User: A site rich in lysine and arginine, with hydrophobic patches in between, asks a binder to pair charges and fit nonpolar surfaces at once. How does a minibinder manage that on Marinococcus inosine/xanthosine triphosphatase?

Target: MKKALVGSKNPVKIEAVRQVLYPEFSVSGTAAASEVSDQPFSDVETREGAVNRARHVQKRADIGIGLEGGVQAEENDIYLVSWGALTDGTGTWTAGGARILLPEHIAAMLRDGVELKTAVDHYSQLTDTHQNEGAVGILTAGRVDRTALFHHVVSLLYGQWLHQTGRRF

Starting binder: SLTIEELIELMENTAEFIVDLIEEFEEEGNPGALYEDNDAADGPGLTNREPFEENLQALIQQYEELRQMLIDAIAAQ

A model of the two together, with the target as the first chain:
């Protein structure tokens, strides 16, 4: 078992997986349908998207990994959330990542049906923070980037898989 | 530590991934469309980077690192 595929062509997601699984696995990415909304609006939908991506690509690898970002509304607040899934064809494991409160300006745009990418892009121009990458980078003054966000999720997934299957590297 | 056989397998898999990446790029004809991802966490930034070039460079670098690990493992026998 030496091949891992990520259900995305996004270099940030692929790099997060590579940082955790390399060199024990060769890691690449390929397109995979999430089979959920383009912007998941709940933990359940976000996690489902991650699982679908992982299962789609696992057919062509020893391990399939899916990473999905989304949001979760809690009362008057909206949080950025992330989920991951790992499958080896026999079992499937999931893990949730960090949550971060979205500024009201962004949350209001999301309630109006604006996609998160568009809302964050607009927000970054208003606040002159477009030099930071992704929503998490903009919202944390560059202290946390998207690779770090997904790296933690991937570490949880790989750790669960190692433990459950009795593998040691 | 990885064995010589494991290093060879990893290099073969990495080379296969390089070929697959190039073939996908040639077939799709548009790097932006190939790497578009409607993931809510992505935010701005992908338009300032070349996803194909970044992924290809990462695979090439890892192939070269695995090759050096193999050379070192053979020399240690």
């Amino acid at each position: 078992m030496k091949k891992a595929l990520v259900g995305s062509k996004n270099p940030v997601k692929i790099e997060a997986v590579r940082q955790v699984l390399y060199p024990e696995f060769s890691v690449s990415g390929t397109a995979a349908a999430s089979e959920v909304s383009d912007q998941p609006f709940s933990d359940v939908e976000t996690r489902e998207g991650a699982v679908n991506r992982a299962r789609h690509v696992q057919k062509r690898a020893d391990i399939g990994i899916g990473l999905e970002g989304g949001v979760q509304a809690e009362e008057n607040d909206i949080y950025l959330v992330s989920w991951g899934a790992l499958t080896d064809g026999t079992g499937t494991w999931t893990a949730g990542g960090a949550r971060i409160l979205l500024p009201e300006h962004i949350a209001a745009m999301l309630r109006d049906g604006v996609e998160l990418k568009t809302a964050v892009d607009h927000y970054s121009q208003l606040t002159d923070t477009h030099q930071n990458e992704g929503a998490v980078g903009i919202l944390t003054a560059g202290r946390v980037d998207r690779t770090a966000l997904f790296h933690h999720v991937v570490s949880l997934l790989y750790g669960q898989w190692l433990h459950q299957t009795g593998r040691r590297f | 530590s990885l064995t010589i056989e494991e290093l060879i397998e990893l290099m073969e898999n990495t080379a296969e991934f390089i070929v697959d990446l190039i073939e996908e790029f040639e077939e799709e004809g548009n790097p932006g469309a190939l790497y578009e991802d409607n993931d809510a966490a992505d935010g701005p930034g992908l338009t300032n980077r070349e996803p194909f070039e970044e992924n290809l460079q990462a695979l090439i670098q890892q192939y070269e690192e695995l090759r050096q690990m193999l050379i070192d493992a053979i020399a240690a026998q």

Advisor: It uses two helices and the loop between them. All structures and binding outcomes here are computed estimates, and none has been measured. Each mutant is built on and compared with the template, meaning the best design so far.

User: Rate the binder change A40M as positive, negative, or null for affinity.

Advisor: Strongly negative, by prediction. In the binder's loop, A40 rests against target G70 and L116. With methionine there is no reliable docked structure, which suggests too little room for a long side chain.

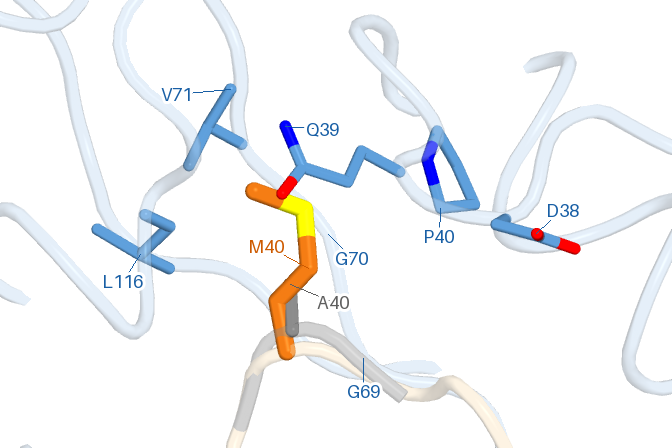
A40M, with the old side chain gray, the new one orange, and target residues including G70 and L116 blue. Each close-up shows one of several predicted models, with close polar atoms joined by dashes; a bond that most other predictions lack is treated as absent in the text.

User: Estimate whether Q62W with E65W improves, impairs, or maintains binding.

Advisor: It is predicted to impair binding severely. Both original residues, on the second helix, hydrogen-bond to target Y22, and Q62 also bonds to target R18. The tryptophans yield no convincing complex, perhaps because bulky rings cannot reproduce those bonds.

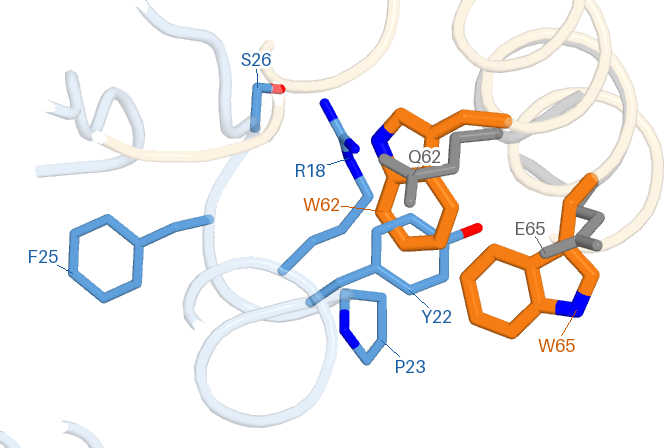
Q62W and E65W with target R18, Y22 and P23.

User: Up, down, or flat: how does D39A affect binding?

Advisor: Far down, in the model. Loop residue D39 forms a salt bridge with target K13 and a hydrogen bond to the backbone of target G69. Alanine can make neither, and placement becomes uncertain. Those bonds apparently outweigh any repulsion from nearby target E68.

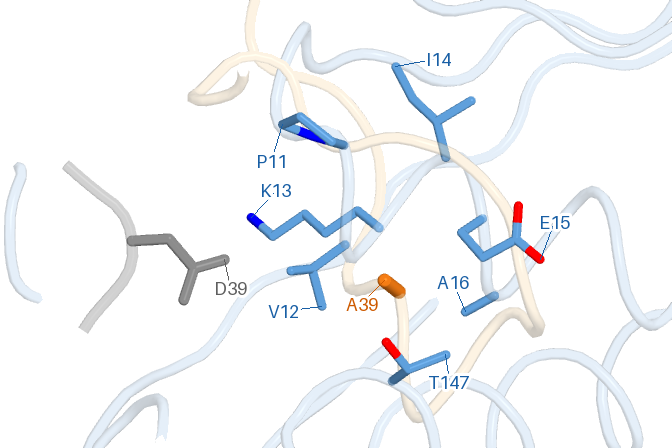
D39A with target P11, K13 and I14.

User: True or false: with F17Q and R49N, the binder no longer binds as well as the template.

Advisor: True, predicted binding is much weaker. F17, on the first helix, covers target K3, L5 and S26 through S28, while R49, on the second, pairs with target E133. The mutant has no dependable pose, and either change could be responsible.

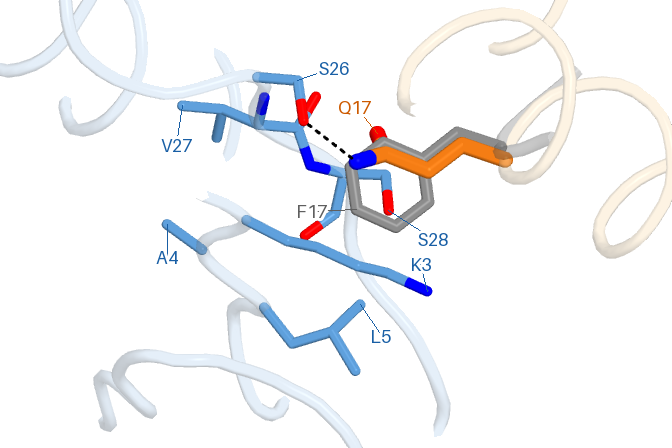
F17Q with target K3, L5 and S28.

User: Is L34F with A41K positive, negative, or null for affinity?

Advisor: Very negative, the prediction says. In the loop, L34 only grazes target K9, and A41 sits against target F150. Lysine may suit that nonpolar contact poorly, but the docking is unresolved and the two effects cannot be separated.

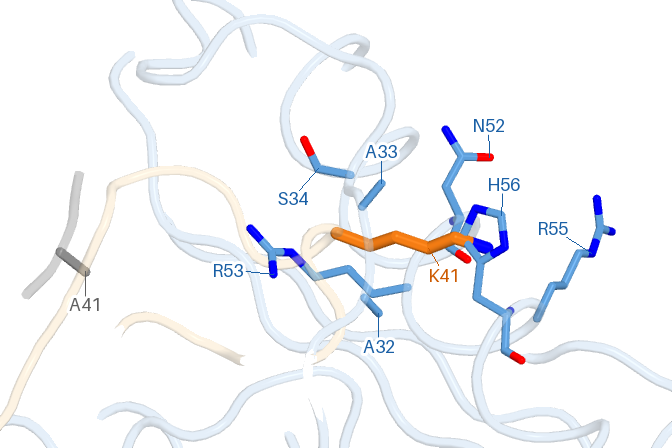
A41K with target N52, R53 and H56.

User: Does D37W improve, impair, or maintain binding?

Advisor: It is expected to impair it greatly. From the loop, D37 bridges target K13 and R53 and hydrogen-bonds to target S8. Tryptophan replaces that compact negative charge with neutral bulk, plausibly why no clear binding mode emerges.

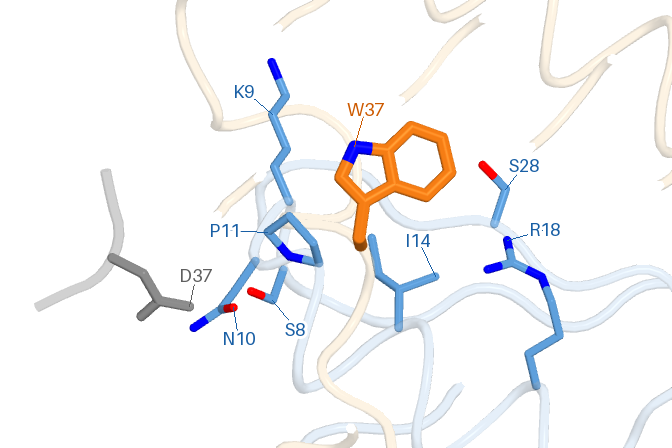
D37W with target S8, K9 and N10.

User: Up, down, or flat for A41F with P44D?

Advisor: Sharply down, as computed. A41 meets target F150, while P44, further along the loop, lies against target V120, D121 and I138 and shares a backbone hydrogen bond with target G134. The mutant cannot be placed reliably. Crowding, lost proline packing or both could explain it.

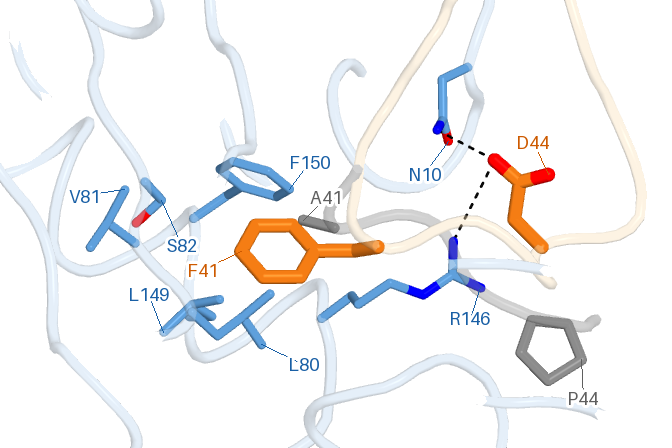
A41F and P44D with target N10, R146 and F150.

User: True or false: E24W with E28Y binds less well than the template.

Advisor: True, and by a wide predicted margin. On the first helix, E24 pairs with target K9 and hydrogen-bonds to target T30, while E28 just brushes that lysine. The aromatic pair gives no trustworthy pose, possibly because it removes two acids beside a positive charge.

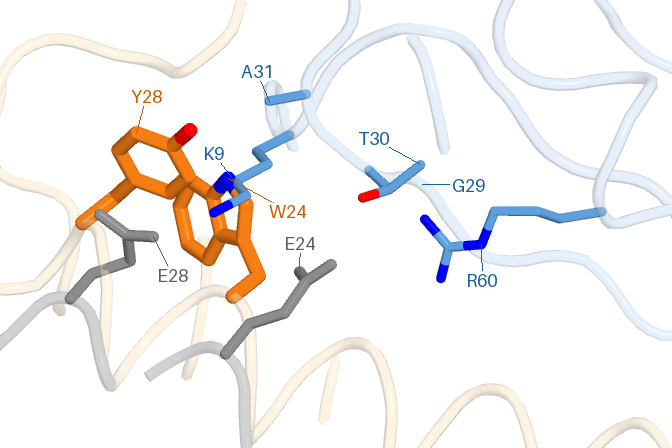
E24W and E28Y with target K9, T30 and A31.

User: Rate D20I with Q62Y as positive, negative, or null.

Advisor: Heavily negative for modelled affinity. The binder docks differently: Y62 lies against target A108, M109 and D112, in place of glutamine's partners R18 and Y22. D20, on the first helix, has no steady contact, and I20 merely skims target Q125. The new contacts seem a poor exchange.

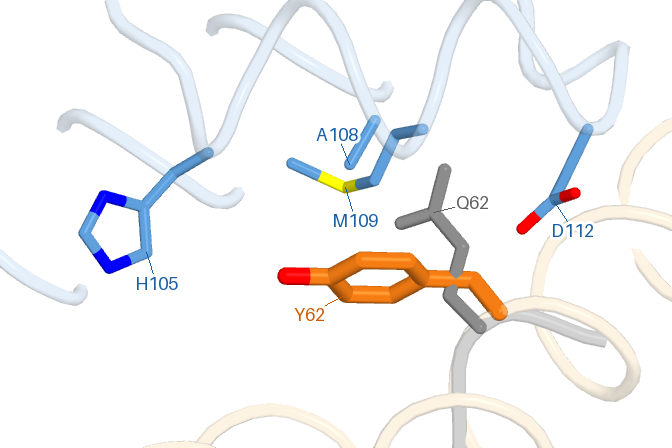
Q62Y with target A108, M109 and D112.

User: Estimate whether A58S with E65M improves, impairs, or maintains binding.

Advisor: It badly impairs predicted binding. On the second helix, A58 hardly reaches target R18, whereas E65 hydrogen-bonds to target Y22. Methionine is a poor acceptor, which may explain the uncertain docking, though the serine could contribute.

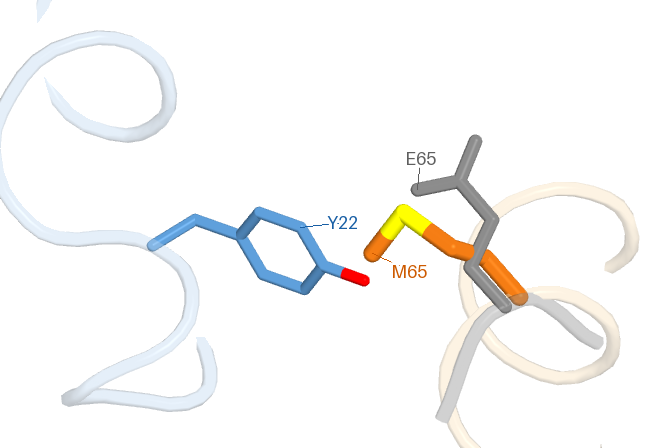
E65M with target Y22.

User: Does binding go up, down, or stay flat with L2R and E24W?

Advisor: Far down, by prediction. Near the binder's N-terminus, L2 leans on target P23, and E24 engages target K9 and T30. No credible complex results. One change charges a nonpolar contact and the other removes a salt bridge, so either may hurt.

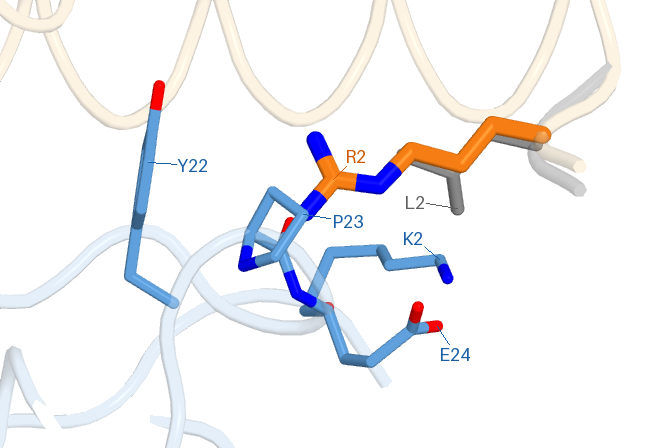
L2R with target K2, Y22 and P23.

User: True or false: E16Q with N55Y weakens binding.

Advisor: True, the computed loss is large. E16, on the first helix, forms a salt bridge with target K3, and N55, on the second, bonds to the backbone of target K9. Lost charge or added bulk may be why the mutant has no well-defined position.

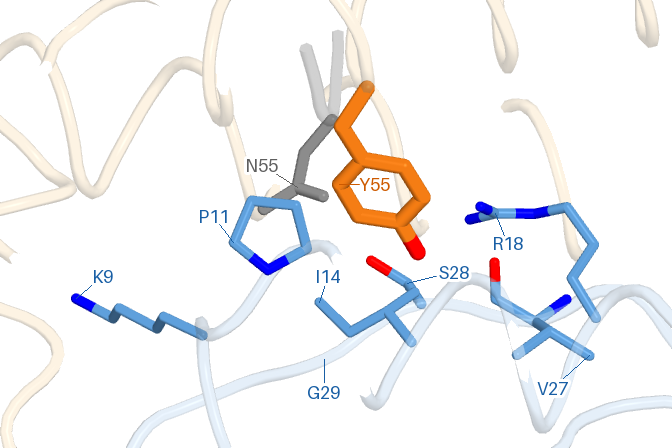
N55Y with target K9, P11 and I14.

User: Rate Q62W alone as positive, negative, or null for affinity.

Advisor: Strongly negative in the model. Even with E65 intact, replacing the glutamine that bonds to target R18 and Y22 leaves no reliable pose. This spot appears to prefer a slender polar side chain. The starting design remains the template.

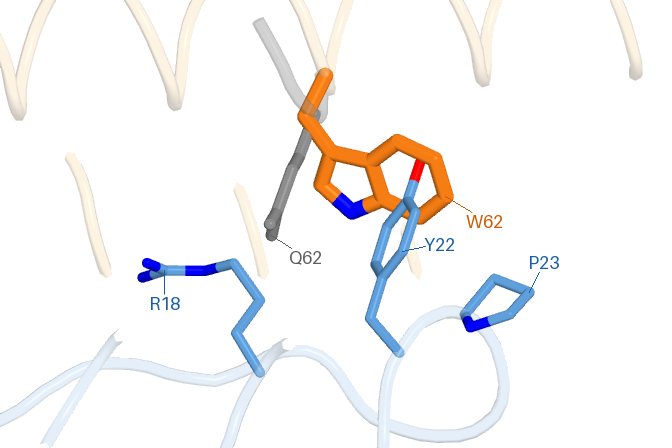
Q62W with target R18, Y22 and P23.

User: Would E54P improve, impair, or maintain binding?

Advisor: A severe impairment is predicted. E54 rests on target P11, and the proline mutant cannot be docked with confidence. Proline lacks the backbone NH that a helix relies on, so it may distort the second helix.

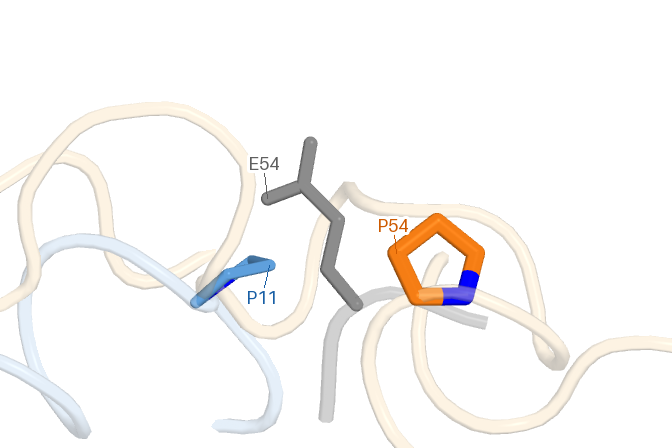
E54P with target P11.

User: Up, down, or flat: how does F17D affect binding?

Advisor: Up, by prediction. Phenylalanine spreads over the target's strands at K3, L5 and S26 through S28. Aspartate keeps the S28 contact and forms a salt bridge with K3, suggesting that charge pairing serves better here than broad packing.

Elsewhere, binder N13 gains a hydrogen bond to the backbone of target K2, and binder N38 and L59 meet target P40 and S28, respectively. Binder L10 and T14 lose their hydrogen bonds to target S26, and binder E24 its salt bridge to target K9. This mutant becomes the template.

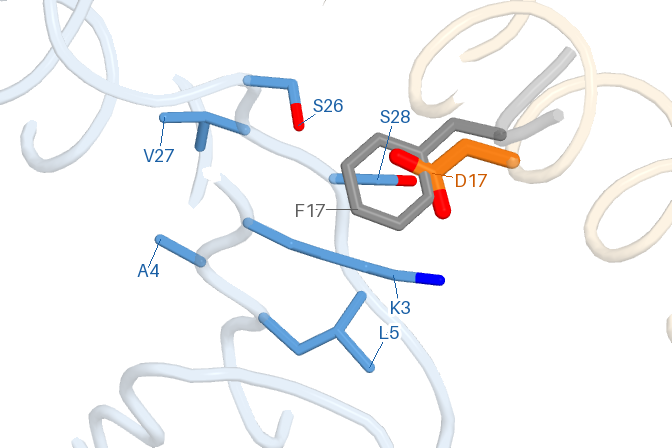
F17D with target K3, L5 and S28.

User: True or false: with P44D added, the binder no longer binds as well as this template.

Advisor: True, it is expected to bind far less well. In this template, P44 only grazes target D121. Aspartate instead hydrogen-bonds to target N10 and lies against target R146, and the binder shifts. Binder Y35 gains contact with target K9, and binder D42 pairs with target K13. However, binder N13, E16 and N38 lose their respective interactions with target K2, K3 and P40, which may cost more. The change is not kept.

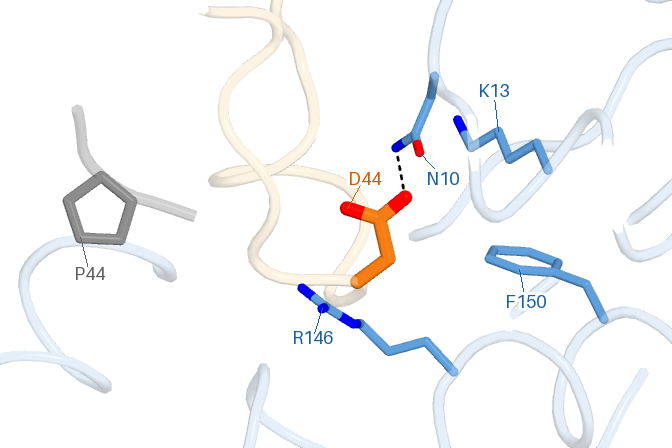
P44D with target N10, K13 and R146.

User: Rate P44D together with P51V as positive, negative, or null for affinity.

Advisor: Strongly positive, by prediction. Where P44 scarcely reaches target D121, D44 now forms a salt bridge with target K117. On the second helix, V51 keeps proline's contact with target P11 and adds target K9. Binder E24 and Y35 also settle against K9, and Y35 bonds to the backbone of target N10, while binder N38 leaves target P40.

Valine is the only difference from the previous mutant, so it makes the difference when D44 is present, perhaps by letting the helix and loop seat differently. Its effect without D44 is unknown. Both changes are kept.

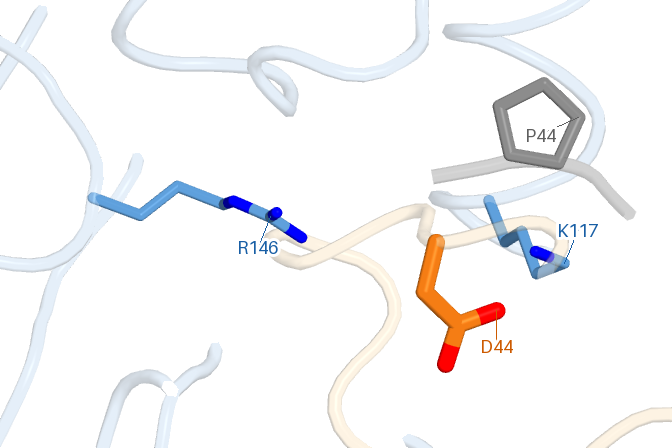
P44D with target K117 and R146.

User: Which design comes out best, and what does this target want from a binder?

Advisor: The best carries F17D, P44D and P51V. It is predicted to bind far better than the start, with a confidently modelled interface.

Final binder: SLTIEELIELMENTAEDIVDLIEEFEEEGNPGALYEDNDAADGDGLTNREVFEENLQALIQQYEELRQMLIDAIAAQ

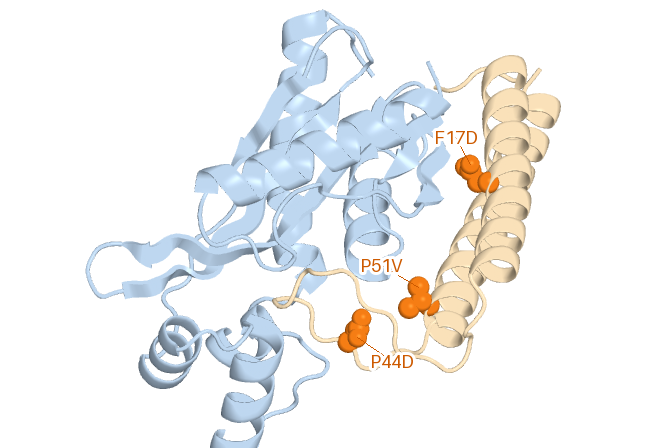
The final complex, with the target pale blue, the binder pale orange, and side chains that differ from the start as orange spheres.

The predictions favor acidic side chains facing the target's positive charges. In the binder's loop, D37 and D39 pair with target K13, and D37 also with target R53. On the first helix, E16 and D17 share target K3. Binder D44 reaches target K117, but is favored only alongside V51, whose compact nonpolar side chain fits against target K9 and P11. On the second helix, the favored design keeps polar Q62 and E65 to hydrogen-bond around target R18 and Y22.

The predictions also favor keeping binder position 40 small, and avoiding tryptophan at 37 or 62, loss of the acid at 39, and proline at 54. Keeping A41 small and E24 acidic looks prudent, though that evidence comes only from paired changes.